# Nanobody edits against a Flavipsychrobacter stenotrophus sorting domain protein

The starting nanobody covered a largely hydrophobic patch of strands and an adjoining loop on the secretion system C-terminal sorting domain-containing protein of Flavipsychrobacter stenotrophus. All structures and binding outcomes described here were computed, not measured.

Target: MNDVTIIPNPAHNIISVQVTNSNTNGTVELINTIGQLVGKQAISSGTTSMDISALPTGLYIAVVHVNGAMVVKKVQKL

Starting nanobody: EVQLVESGGGLVQAGGSLGLSCSASGLVSSLIFTGWYRQAPGKQREFVARINGLGNANYADTVKGRFTISRDNAKNTVYLQMNSLKPEDTAVYYCSSLDNELRPYWGQGTLVTVSS

Computed backbone of the complex, before any changes:
């Protein structure tokens, strides 16, 4: 029910977090591989953009909380 | 294939301390993060703290300096020591973990009530 898509992936500067089944508030947290929070943003109206241009190249983990669920996606920063 | 069980919740006066435990069972060697989220009535679940397999701990700004996360590898248990508790810390505290395939696991939650 809670389909979450993060595009583009890999990404240079901006990622879009799309939640197809949410008209409610949620959050996305972006963490690095040691668990440090490097970005956090409220989710609104199905699509939210995050600016990641300042992040080093590497692997990140997006933790999306929506509708009482936690959805986790891998994000590759170029 | 991982089960998480919280314990230690209860009622405590403001300014007090409380320790929570999260015991993991099943394929625990696959877990890369274990930590705590909390949800107050009428609010969204929020991050509190997490710890990785190497002992690197990370905290929400609202709890830094007051809460400490730690782990006991022999017991597959993660602890949350909560000091200087405030009424705003009242919530159901959920243990959460993430495995190496990025699959999330949740415990059932333990209620913490901080009275003034």
């Amino acid at each position: 029910m809670n389909d979450v898509t993060i595009i583009p992936n890999p990404a240079h500067n901006i990622i879009s977090v799309q939640v197809t089944n949410s008209n409610t508030n949620g959050t996305v947290e972006l963490i690095n591989t040691i668990g440090q929070l490097v970005g956090k943003q409220a989710i609104s109206s199905g699509t939210t953009s995050m600016d990641i241009s300042a992040l080093p190249t590497g692997l990140y983990i997006a933790v999306v909380h929506v509708n009482g669920a936690m959805v986790v996606k891998k994000v590759q920063k170029l | 294939e991982v089960q998480l069980v919280e314990s230690g919740g209860g009622l405590v006066q403001a300014g007090g301390s409380l320790g929570l435990s999260c015991s993991a069972s099943g394929l625990v060697s696959s877990l890369i993060f274990t930590g705590w989220y909390r949800q107050a009535p009428g609010k969204q679940r929020e991050f509190v703290a997490r710890i990785n397999g190497l002992g690197n701990a990370n905290y929400a700004d609202t709890v830094k300096g007051r809460f400490t996360i730690s782990r006991d590898n022999a017991k597959n248990t993660v602890y949350l020591q909560m000091n200087s508790l405030k009424p705003e810390d009242t919530a159901v505290y959920y243990c959460s973990s993430l495995d190496n395939e990025l699959r999330p696991y949740w415990g059932q939650g333990t209620l913490v009530t901080v009275s003034s």

With each chain numbered sequentially, binder Phe33 (CDR1) lay against target Ile31, Ile61 and loop residues Thr33 to Gly35. Arg50 and Asn58 (CDR2) hydrogen-bonded to that loop's backbone. Leu98, Leu102 and Pro104 (CDR3) together covered target Ile61, Met70, Val72 and Lys74, while framework Tyr37 and Trp106 met target His65 and Met70, respectively. Each round edited the template, meaning the best binder so far.

Round 1. Phenylalanine was put in place of Leu102, which touched target Ile61, Val72 and Lys74, and aspartate in place of Pro104, which touched Met70 and Val72. The pair ranked worse than the template. No reliable pose emerged, and neither edit could be blamed separately.

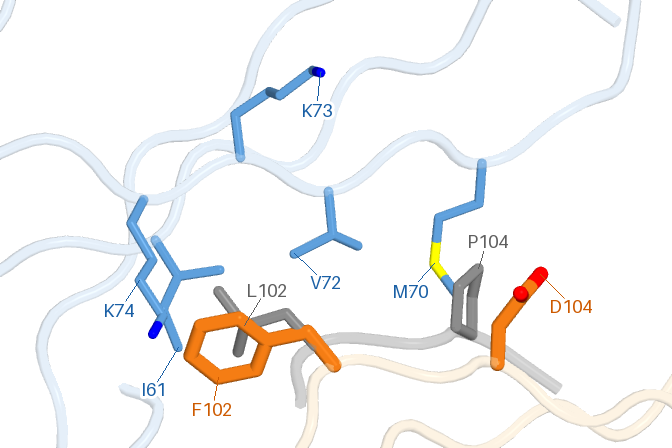
Phenylalanine in place of Leu102 and aspartate in place of Pro104 near target Ile61, Met70 and Val72, with old side chains gray, new ones orange and target residues blue. In every panel, a dashed line is a polar contact in that particular model; only those that persist from model to model count as bonds in the text.

Round 2. Aspartate went in place of Asn56, which grazed target Ile34. The calculation favored the edit, and it entered the template. Asp56 only brushed target Gln36, but the pose shifted. Binder Phe33 exchanged Ile34 and Gly35 for Val63, Tyr37 gained Met70 and a hydrogen bond to His65, and Arg50 lost its bond to Gly35. The benefit may have come from this reseating toward the strands.

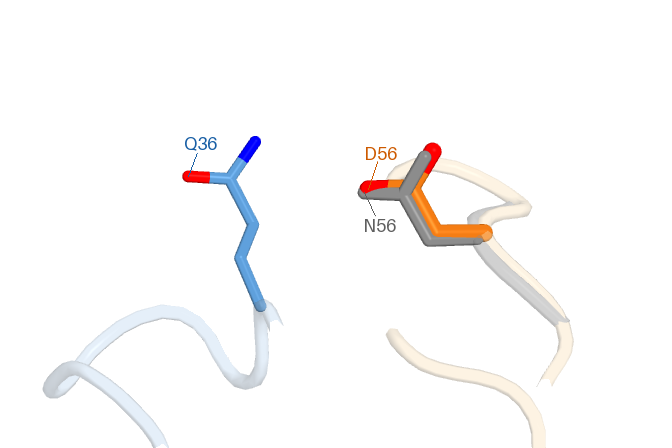
Aspartate in place of Asn56 near target Gln36, with the old binder superimposed on the new pose.

Round 3. Tyrosine was tried in place of Asn58, now against target Leu37, with tryptophan in place of Leu102, on Ile61, Val72 and Lys74. The variant scored below the template. Tyr58 met target Gly35 and Gln36, and Trp102 traded Val72 for Leu59. The pose moved and the strand contacts gained in round 2 disappeared, perhaps to accommodate the larger rings.

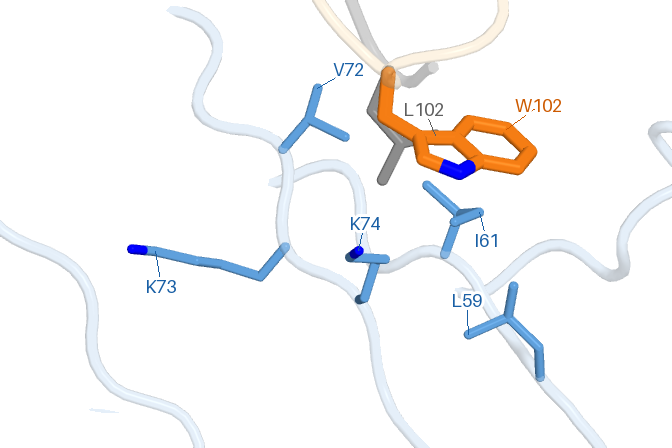
Tryptophan in place of Leu102 near target Leu59, Ile61, Val72 and Lys74.

Round 4. Asparagine went in place of Phe33, which touched target Ile31 and Val63, and serine in place of Leu98, which touched Val72. By the model, this design was far less likely to bind. It had no dependable pose, plausibly because small polar groups cover hydrophobic strands poorly.

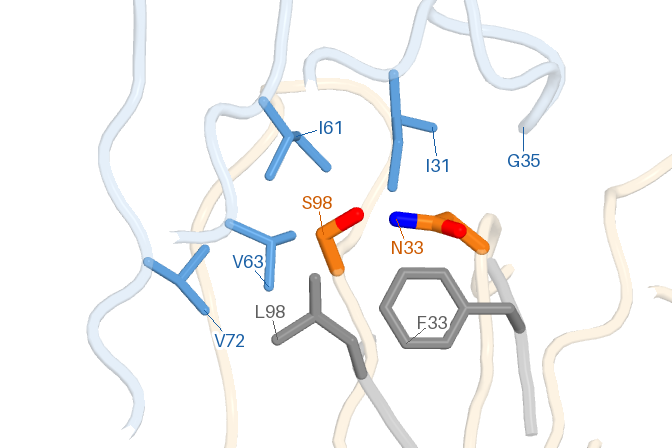
Asparagine in place of Phe33 and serine in place of Leu98 near target Ile31, Val63 and Val72.

Round 5. Isoleucine was put in place of Leu54, which rested on target Ile34 and Gln36. The ranking was essentially unchanged, and the template was kept. Ile54 retained only Gln36, suggesting that the Ile34 contact mattered little.

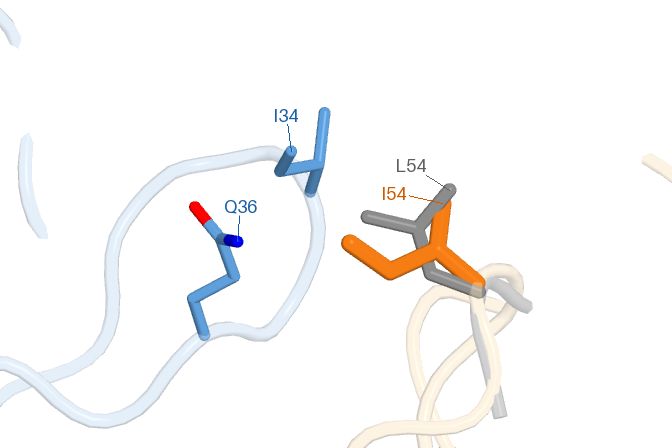
Isoleucine in place of Leu54 near target Ile34 and Gln36.

Round 6. The edits were asparagine in place of Arg50, alanine in place of Asp56 and tyrosine in place of Ser96. Arg50 now formed a salt bridge with target Glu29, while the other two skimmed Gln36 and Met70, respectively. The calculation strongly disfavored the combination. It could not be placed reliably; losing the charge pair was one possible cause.

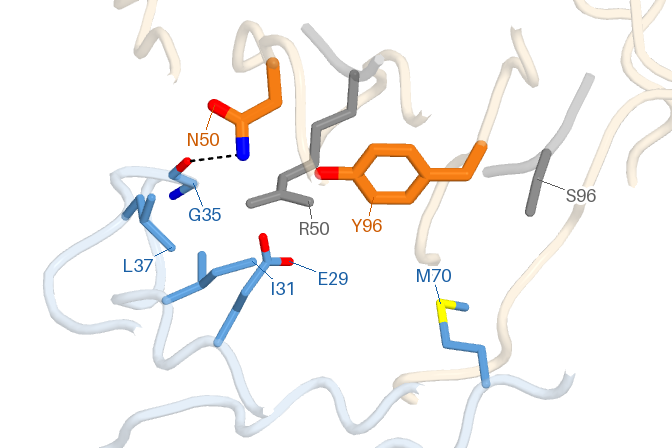
Asparagine in place of Arg50 and tyrosine in place of Ser96 near target Glu29 and Met70.

Round 7. Valine was tested in place of Phe33, whose ring lay on target Ile31 and Val63. It ranked worse. Val33 touched Gly35 instead, and binder Phe47 lost target His65. Valine was probably too short to span the strands, despite being hydrophobic.

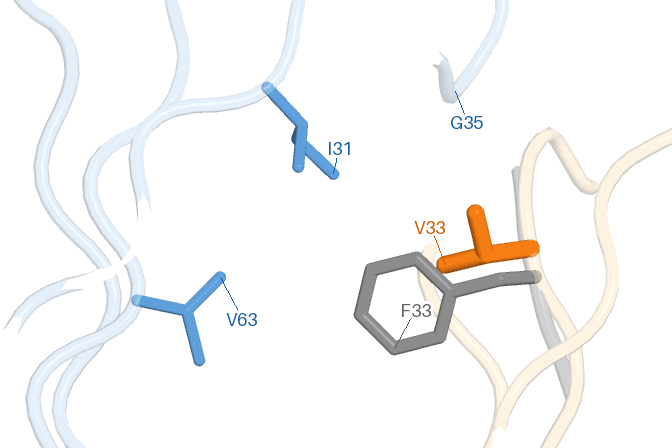
Valine in place of Phe33 near target Ile31, Gly35 and Val63.

Round 8. Isoleucine went in place of Leu98, which contacted target Val72. The design scored below the template. Ile98 kept Val72 and added Met70, so the contacts did not explain the decline.

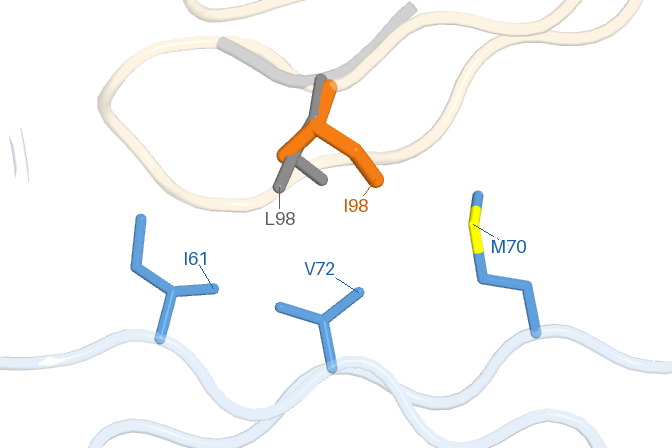
Isoleucine in place of Leu98 near target Ile61, Met70 and Val72.

Round 9. Alanine was put in place of Ser96 and leucine in place of Pro104, both then in marginal contact with target Met70. The pair ranked better and was carried forward. Ala96 remained peripheral, whereas Leu104 lay against Met70 and Val72. That hydrophobic packing was the likelier contributor, although neither edit was tested alone.

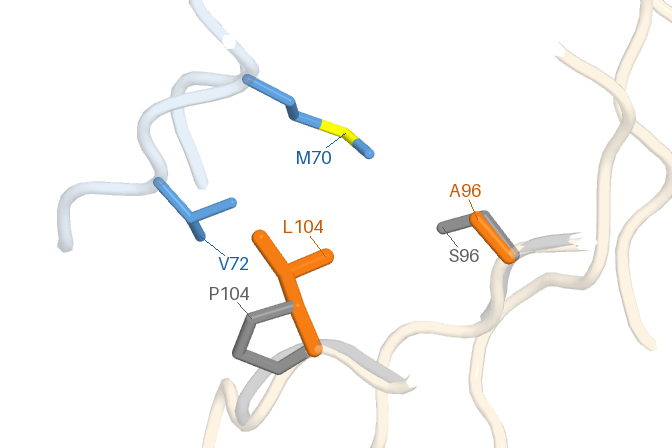
Leucine in place of Pro104 and alanine in place of Ser96 near target Met70 and Val72.

Round 10. Tyrosine went in place of Arg50, the partner of target Glu29; histidine in place of Asn52, hydrogen-bonded to the Gly35 backbone; and tryptophan in place of Leu104, on Met70 and Val72. The result scored far below the template. No trustworthy pose was found, possibly because two polar anchors were replaced at once.

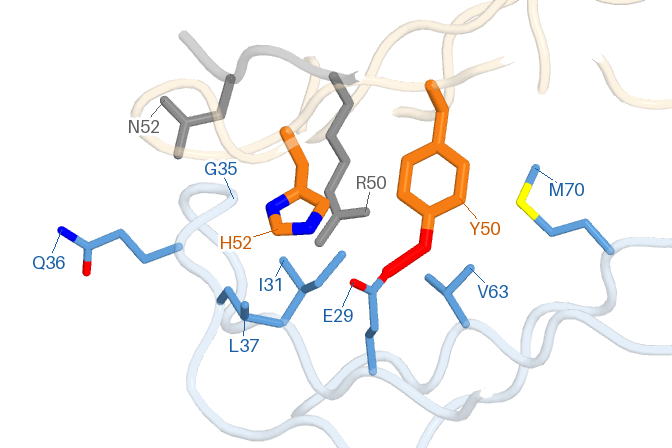
Tyrosine in place of Arg50 and histidine in place of Asn52 near target Glu29 and Gly35.

Round 11. Tyrosine was tried in place of Asp56, which lightly touched target Gln36. The calculation disfavored it. Tyr56 settled on Ile34 in a shifted pose, where binder Phe33 gained loop contacts but Tyr37 lost target His65 and Gln44 lost target Asn67. Leaning toward the loop apparently cost useful framework contacts.

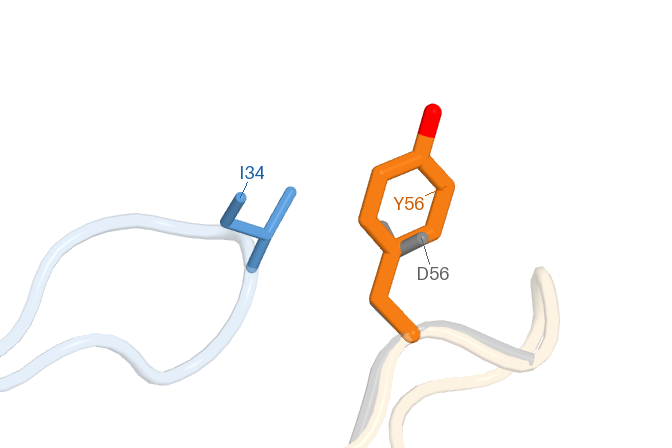
Tyrosine in place of Asp56 near target Ile34, with the old binder superimposed on the new pose.

Round 12. Methionine went in place of Ile32, which skirted target Ile31, Ile61 and the loop, and glycine in place of Arg50, paired with Glu29. Binding became far less likely, by the model. The pose was uncertain, and removal of the salt bridge was again a suspect.

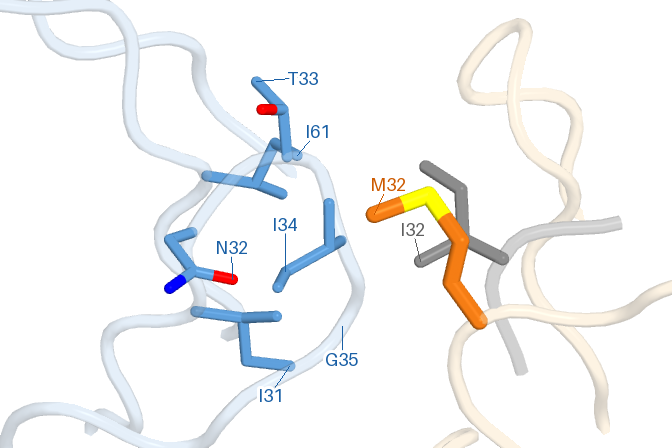
Methionine in place of Ile32 near target Ile31, Ile34 and Ile61.

Round 13. Glutamate was put in place of Asn52, bonded to target Gly35, and arginine in place of Asp56, at the edge of Gln36. The variant ranked far worse. It gave no reliable pose; glutamate's inability to donate a side-chain hydrogen bond, or the charge reversal at 56, may have been responsible.

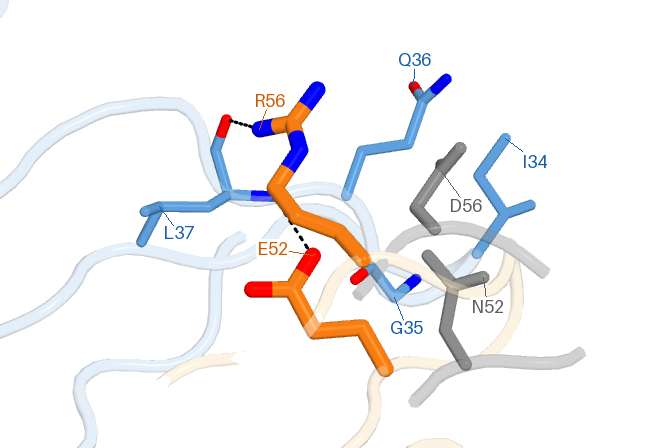
Glutamate in place of Asn52 and arginine in place of Asp56 near target Gly35 and Gln36.

Round 14. Glutamine went in place of Asn58, on target Leu37; leucine in place of Glu101, which had no stable contact; and aspartate in place of Leu104, on Met70 and Val72. This design scored above the template and replaced it. Gln58 kept Leu37, Leu101 found no steady partner, and Asp104 touched only Met70. These contacts did not explain the gain, but position 104 evidently did not have to be hydrophobic.

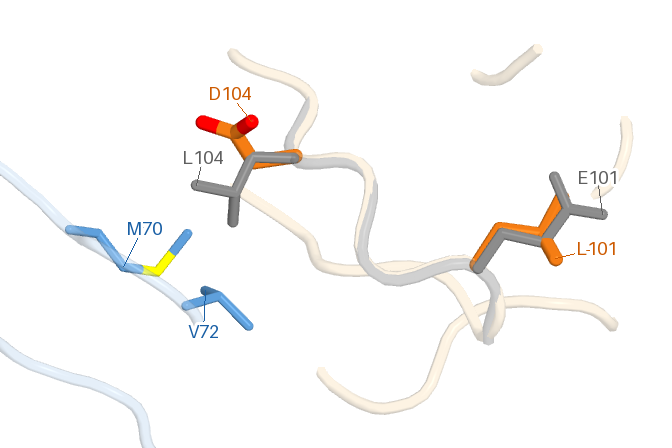
Aspartate in place of Leu104 and leucine in place of Glu101, with target Met70 and Val72.

Round 15. Tyrosine was tested in place of Phe33, now on target Ile31, Val63 and Met70, with asparagine in place of Gln58, on Leu37. The pair was disfavored by the calculation. Asn58 still met Leu37, but Tyr33 kept only Ile31. Its hydroxyl may have suited the nonpolar patch poorly, though the reversion at 58 could also have contributed.

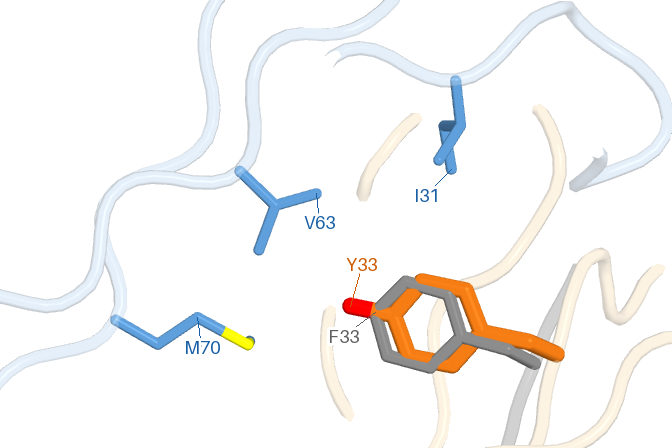
Tyrosine in place of Phe33 near target Ile31, Val63 and Met70.

Round 16. Arginine went in place of Gly53, which lacked a steady contact; phenylalanine in place of Leu102, on target Ile61, Val72 and Lys74; and leucine in place of Asp104, on Met70. The design scored far below the template. Arg53 grazed Ile34, Leu104 kept Met70, and Phe102 exchanged Val72 for Leu59. Binder Leu98 gained Ile61, while Phe33 lost Met70 and Phe47 lost His65. As in rounds 1 and 3, a ring at 102 was a possible but unisolated cause.

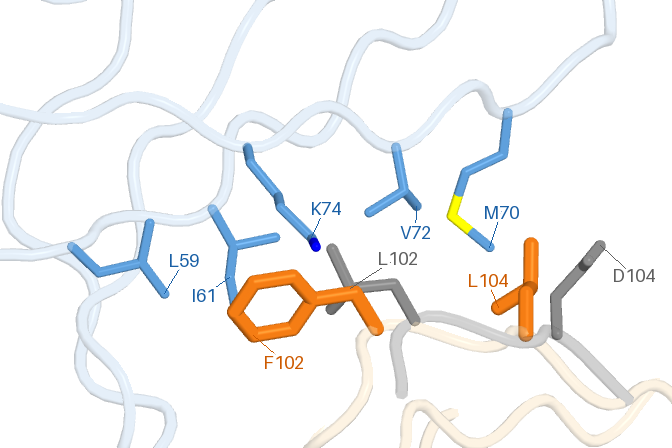
Phenylalanine in place of Leu102 and leucine in place of Asp104 near target Leu59, Ile61, Met70 and Val72.

Round 17. Lysine was put in place of Arg50, paired with target Glu29; asparagine in place of Asp56, brushing Gln36; and glycine in place of Gln58, on Leu37. The combination ranked far worse. No dependable pose resulted, so a positive charge at 50 seemed insufficient, at least alongside the other edits.

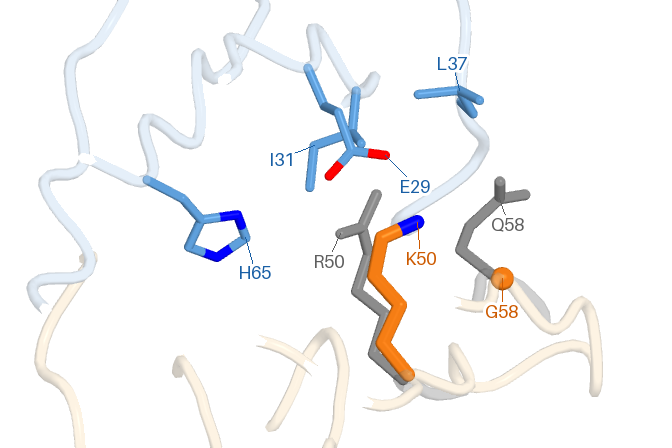
Lysine in place of Arg50 and glycine in place of Gln58 near target Glu29 and Leu37, with the variant superimposed on the earlier pose.

Round 18. Threonine went in place of Asn52, which hydrogen-bonded to the backbone of target Gly35. The calculation strongly disfavored it. Thr52 still touched Gly35 but lacked the bond, while binder Leu54 gained Ile34 and Phe33 lost Val63. The shorter side chain probably could not reproduce the amide's bonding geometry.

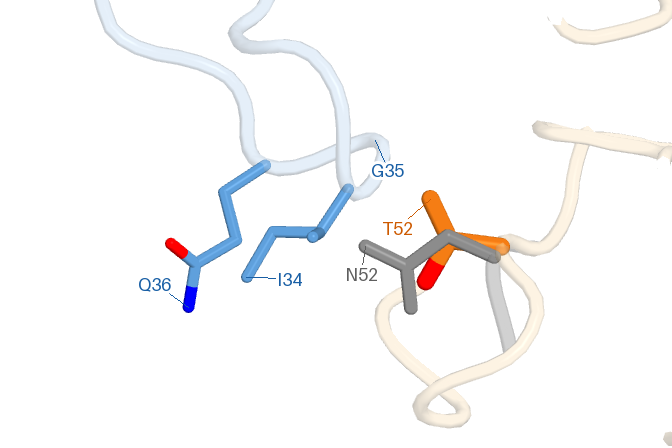
Threonine in place of Asn52 near target Ile34, Gly35 and Gln36.

The best design, from round 14, carried Asp56, Gln58, Ala96, Leu101 and Asp104. It ranked far better than the starting nanobody, and its interface was predicted with moderate confidence.

Final nanobody: EVQLVESGGGLVQAGGSLGLSCSASGLVSSLIFTGWYRQAPGKQREFVARINGLGDAQYADTVKGRFTISRDNAKNTVYLQMNSLKPEDTAVYYCASLDNLLRDYWGQGTLVTVSS

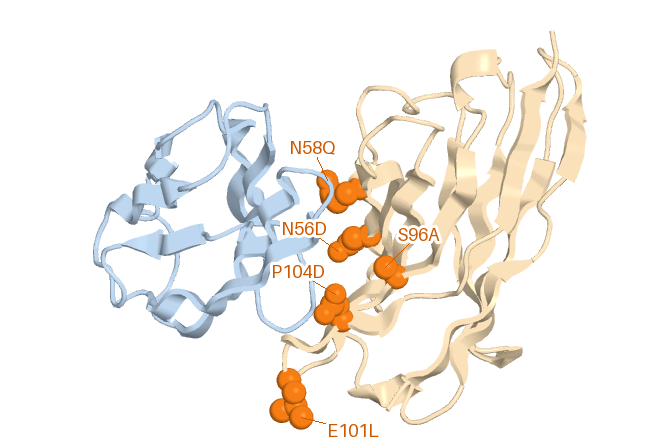
The final complex, with the target pale blue, the binder pale orange and side chains that differ from the start as orange spheres.

Overall, the predictions favored a hydrophobic center with polar anchors around it. In the center, binder Phe33 covered target Ile31, Val63 and Met70, Leu98 met Val72, and Leu102 spanned Ile61, Val72 and Lys74. At the rim, binder Arg50 paired with Glu29, Asn52 bonded to the Gly35 backbone, and Gln58 rested on Leu37. Aspartate was preferred at 56, apparently through its effect on the pose, while 104 accepted leucine or aspartate in favored combinations. The unedited framework added hydrogen bonds from Tyr37 to target His65 and from Arg45 to the Gly68 backbone, with Trp106 against Met70.

The predictions disfavored valine at 33, threonine at 52, tyrosine at 56 and isoleucine at 98, each tested alone. Evidence from combined edits also argued against replacing Arg50, adding polarity at 33 or placing an aromatic ring at 102.